# Side-chain changes in a nanobody against limonene-1,2-epoxide hydrolase

The starting design was a 123-residue nanobody that could not be placed with confidence on its target, limonene-1,2-epoxide hydrolase from Rhodococcus erythropolis. All structures and outcomes described here were predicted by computation, and none was tested experimentally.

Target sequence: TSKIEQPRWASKDSAAGAASTPDEKIVLEFMDALTSNDAAKLIEYFAEDTMYQNMPLPPAYGRDAVEQTLAGLFTVMSIDAVETFHIGSSNGLVYTERVDVLRALPTGKSYNLSILGVFQLTEGKITGWRDYFDLREFEEAVDLPLRG

Starting design: EVQLVESGGGLVQAGGSLRLSCAASGFTVSDNPMGWYRQAPGKQRVVVASIFTGGSTLYSNSVKGRFTISRDNAKNTVYLQMNSLKPEDTAVYYCAKWNKDKIRGFNDVELYWGQGTQVTVSS

Residues were numbered sequentially along each chain, not by an antibody convention. Each step made one change to the template, meaning the best design up to that point.

## 1. Tryptophan in place of Phe106

With tryptophan in place of Phe106 in CDR3, the target was predicted to be bound as poorly as by the starting design. Neither version had a reliable placement, so the larger ring could not be judged by its contacts. The starting design remained the template.

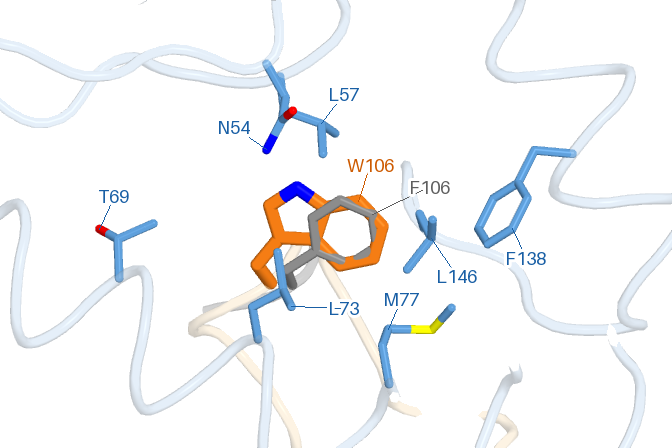
Tryptophan (orange) in place of Phe106 (gray), with target residues in blue, including Leu57, Leu73, Met77 and Leu146. Throughout, dashed lines are the polar contacts of just the one model drawn; the text follows the consensus of the predictions, so the two can differ.

## 2. Aspartate in place of Leu58

In terms of predicted binding, aspartate in place of Leu58 in CDR2 was a large improvement. The binder now adopted a well-defined pose, in which Asp58 formed a salt bridge with target Arg103. Leucine could offer that arginine no complementary charge, so the new pairing probably helped to anchor the nanobody. This design became the template.

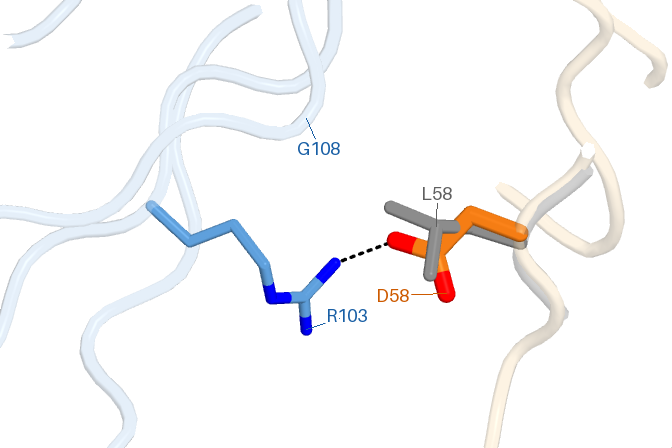
Aspartate in place of Leu58, with target Arg103 and Gly108.

## 3. Tyrosine in place of Trp98

Tyrosine in place of Trp98 in CDR3 left modelled binding about as it was. Both rings lay against target Leu105 and Pro106, suggesting that either could cover this nonpolar patch. Elsewhere, binder Ile103 gained contact with target Val76, while binder Phe52 lost contact with target Pro106. The template kept tryptophan.

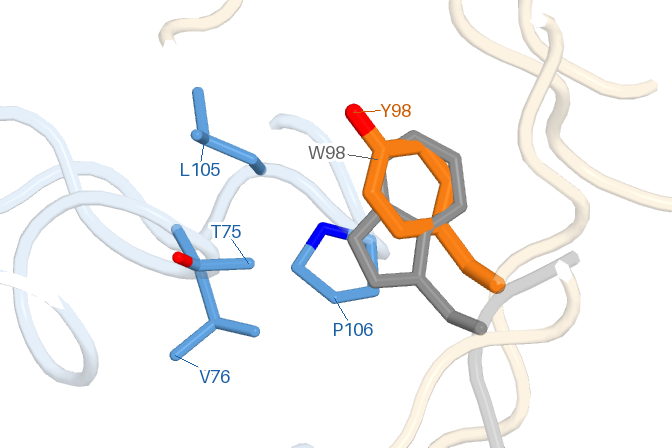
Tyrosine in place of Trp98, with target Thr75, Val76, Leu105 and Pro106.

## 4. Leucine in place of Phe52

Given leucine in place of Phe52 in CDR2, the nanobody ended up a stronger predicted binder. Phenylalanine had rested on target Pro106, Thr107 and Gly108, whereas leucine met only the first two. Binder Ile103 also reached target Val76, although binder Gln44 lost hydrogen bonds to the target backbone. The smaller hydrophobic side chain may have fitted this target loop more comfortably, and it was carried forward.

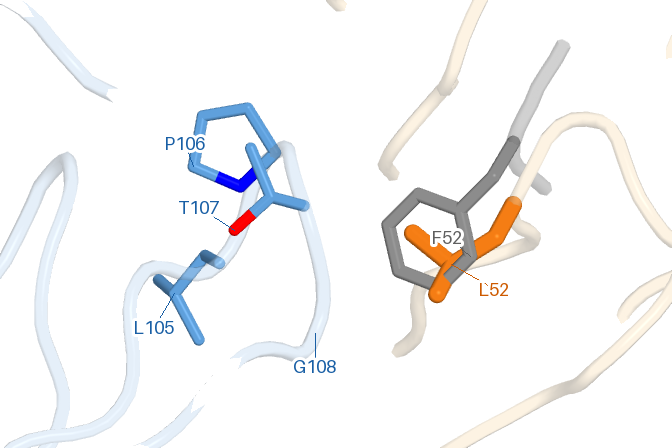
Leucine in place of Phe52, with target residues Leu105 to Gly108.

## 5. Serine in place of Asn107

With serine in place of Asn107 in CDR3, the target was expected to be bound far more weakly than by the template. The backbone of Asn107 had hydrogen-bonded to target Gln68, while serine instead lay against target Thr69. Binder Ile103 also lost its contact with target Leu146 and its backbone bond to target Gly148. Because these bonds involved the binder's main chain, asparagine may have mattered by supporting the shape of CDR3. The change was discarded.

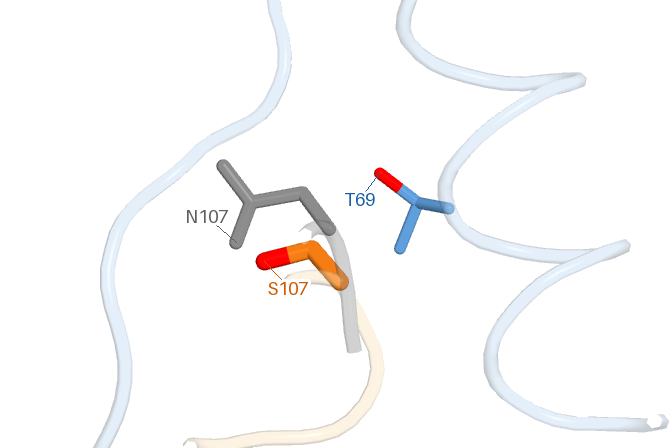
Serine in place of Asn107, with target Thr69.

## 6. Valine in place of Arg104

For computed binding, valine in place of Arg104 in CDR3 was a setback. Arginine had only grazed target Leu146, Arg147 and Gly148, and valine was similarly peripheral, so direct contacts explained little. However, binder Ile103 lost its hold on target Leu146 and Gly148, suggesting that a side chain branched close to the backbone had disturbed its neighbour. Arginine was retained.

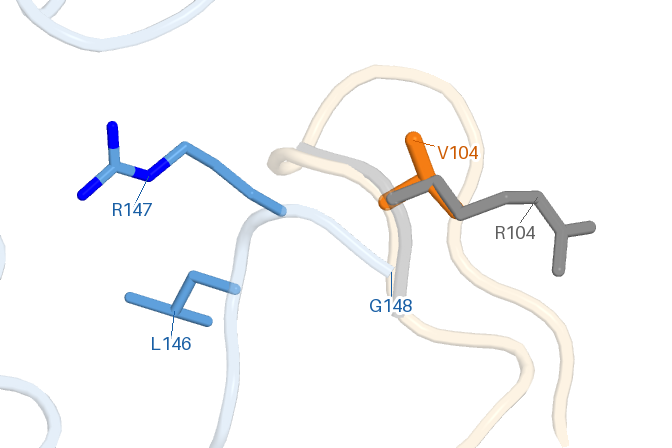
Valine in place of Arg104, with target Leu146, Arg147 and Gly148.

## 7. Isoleucine in place of Lys100

Isoleucine in place of Lys100 in CDR3 weakened predicted binding. Lysine had formed a salt bridge with target Asp143, hydrogen-bonded to that residue's backbone and lain along target Leu144 and Pro145. Isoleucine touched target Pro106 and Leu144 but could supply neither polar interaction. Nonpolar contact apparently did not compensate for the missing amine, and lysine stayed.

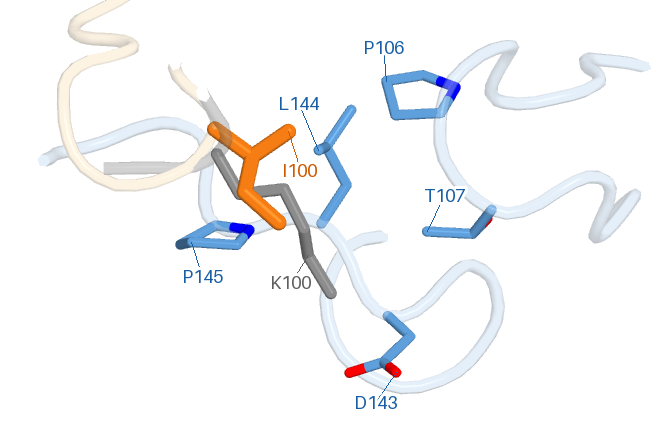
Isoleucine in place of Lys100, with target Pro106, Asp143, Leu144 and Pro145.

## 8. Tyrosine in place of Trp98, alongside Leu52

Given tyrosine in place of Trp98, the template, which now carried Leu52, became a stronger binder in the model. Tyrosine preserved the contacts with target Leu105 and Pro106 but gave up a hydrogen bond that tryptophan had made in this template to the backbone of target Thr75. Binder Val109 gained contact with that threonine, perhaps because the smaller ring let CDR3 settle differently.

The same change had been neutral in step 3, so its value appeared to depend on binder position 52, which addressed the same target loop. Tyr98 was carried forward.

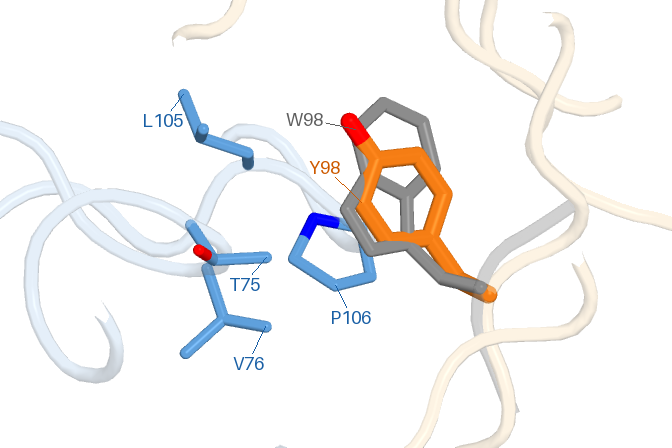
Tyrosine in place of Trp98, shown with target Thr75, Val76, Leu105 and Pro106.

## 9. Valine in place of Ile103

With valine in place of Ile103 in CDR3, the target was predicted to be held far less well. Isoleucine had spanned target Val76, in a helix, and Leu144 and Leu146, in the C-terminal tail. Valine kept both leucines and the backbone bond to target Gly148, and added target Pro145, but no longer reached Val76. Binder Lys100 also lost contacts with the tail. A single extra carbon thus seemed important for bridging the two surfaces, and isoleucine was kept.

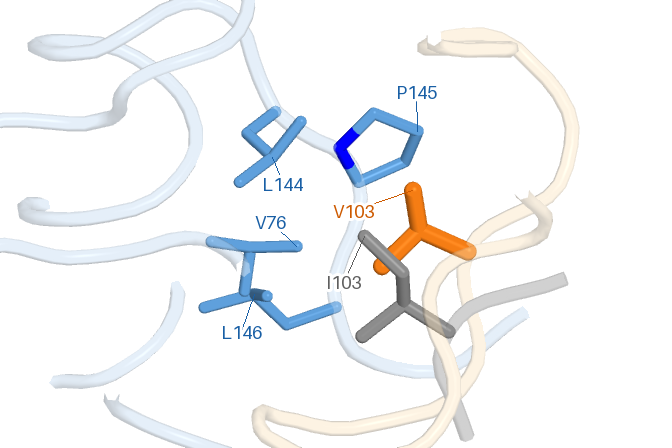
Valine in place of Ile103, with target Val76, Leu144, Pro145 and Leu146.

## 10. Methionine in place of Tyr98

In terms of expected binding, methionine in place of Tyr98 in CDR3 was a loss. Methionine still met target Leu105 and Pro106, but binder Lys100 lost its salt bridge and hydrogen bond to target Asp143 and its contact with target Leu144. A rigid ring, whether tyrosine or tryptophan, may have braced the loop better than a flexible chain. The template was unchanged.

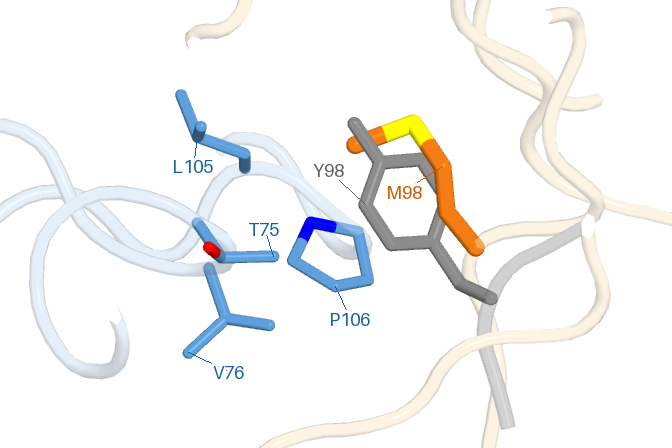
Methionine in place of Tyr98, with target Thr75, Val76, Leu105 and Pro106.

## 11. Isoleucine in place of Phe106

Isoleucine in place of Phe106 in CDR3 greatly weakened modelled binding. Phenylalanine had occupied a largely hydrophobic pocket formed by target Leu57, Thr69, Gly72, Leu73, Val76, Met77 and Leu146. Of these, isoleucine retained only Leu73 and Leu146, while adding contact with target Phe138 and a backbone bond to Leu146. Binder Ile103 was also dislodged from target Val76, Leu146 and Gly148. The branched side chain probably could not fill the pocket as the flat ring had, and it was not adopted.

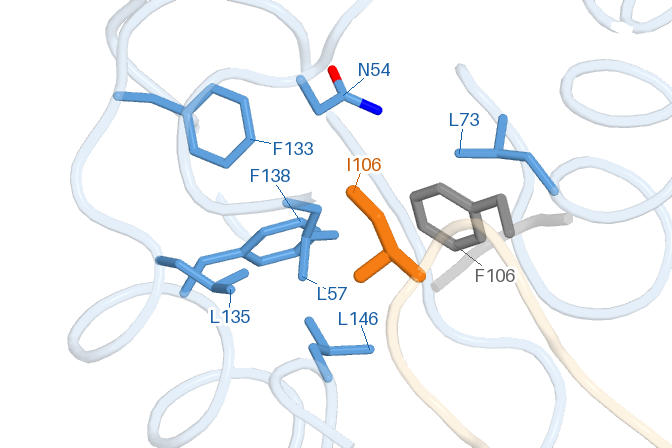
Isoleucine in place of Phe106, with the old binder laid onto the new pose and target residues including Leu57, Leu73, Phe138 and Leu146.

## 12. Phenylalanine in place of Pro33

Given phenylalanine in place of Pro33 in CDR1, the nanobody ended up a far weaker predicted binder. Proline had rested on target Pro106. Phenylalanine reached target Leu105 as well, but the pose shifted, parting binder Tyr98 from that leucine and breaking the bonds from binder Lys100 to target Asp143. The bulky ring seemed to compete for an already occupied surface, and proline was retained.

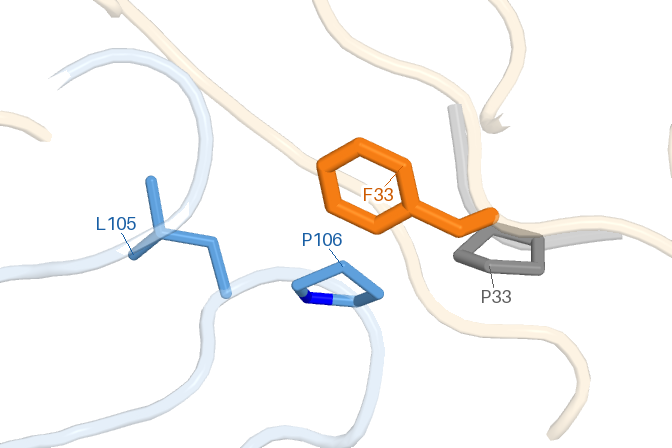
Phenylalanine in place of Pro33, with target Leu105 and Pro106.

## 13. Proline in place of Ile103

With proline in place of Ile103 in CDR3, the target was computed to be bound much more weakly. Proline touched only target Pro145, forfeiting target Val76, Leu144 and Leu146 and the backbone bond to Gly148, and the binder moved on the target. Like valine, proline probably lacked the necessary reach, and its constrained backbone and missing amide hydrogen may have further hindered pairing with the tail. The change was dropped.

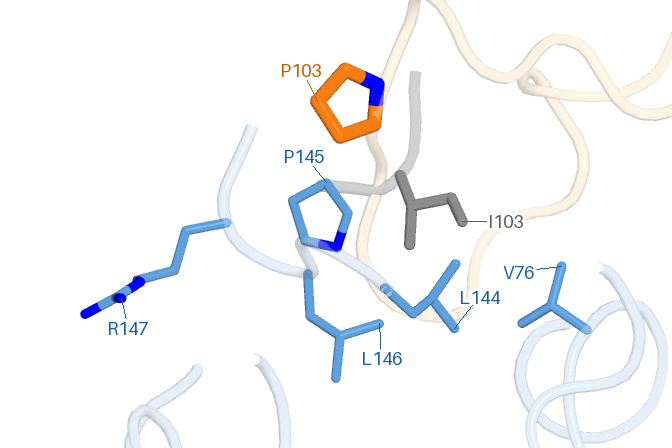
Proline in place of Ile103, with target Val76 and Leu144 to Arg147.

## 14. Isoleucine in place of Leu111

For predicted binding, isoleucine in place of Leu111 in CDR3 was a large setback. Leucine had sat against target Thr75, whereas its isomer merely brushed Thr75 and Val76. Binder Tyr98 lost target Leu105, and binder Lys100 lost its hydrogen bond to target Asp143 and its contact with Leu144. Moving the branch nearer the backbone may have unsettled the base of CDR3. Leucine stayed.

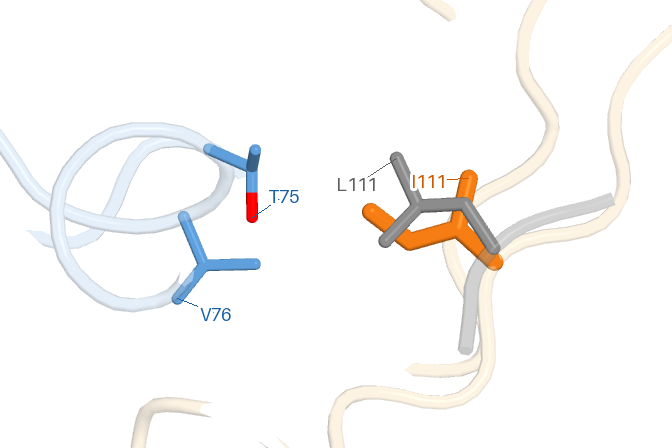
Isoleucine in place of Leu111, with target Thr75 and Val76.

## The final design and the preferences of the target

The best design overall came from step 8 and combined Leu52, Asp58 and Tyr98. It had a confidently modelled interface and was predicted to bind far better than the starting design.

Final design: EVQLVESGGGLVQAGGSLRLSCAASGFTVSDNPMGWYRQAPGKQRVVVASILTGGSTDYSNSVKGRFTISRDNAKNTVYLQMNSLKPEDTAVYYCAKYNKDKIRGFNDVELYWGQGTQVTVSS

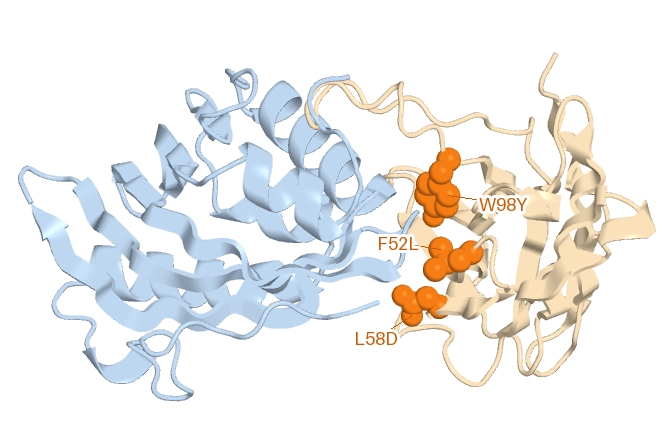
The final complex, with the target in pale blue, the binder in pale orange and the side chains that differ from the start as orange spheres.

The predictions favored a CDR3 that joined the target's helical surface to its C-terminal tail, with a phenylalanine ring at binder position 106 in the hydrophobic pocket and isoleucine at 103 spanning the two. Backbone bonds from binder Ile103 and Gly105 to target Gly148 and Leu146 completed this arrangement. Complementary charges were also preferred: aspartate at binder position 58 for target Arg103, and lysine at 100 for target Asp143. Against the target loop from Leu105 to Thr107, the favored binder residues were compact proline at 33, leucine at 52 and, in its company, tyrosine at 98.

The predictions disfavored added bulk at binder position 33, a flexible chain at 98, nonpolar residues at 58 or 100, and smaller side chains at 103 or 106. They also favored keeping binder Arg104, Asn107 and Leu111, whose own contacts were modest but whose replacement was accompanied by losses elsewhere along CDR3.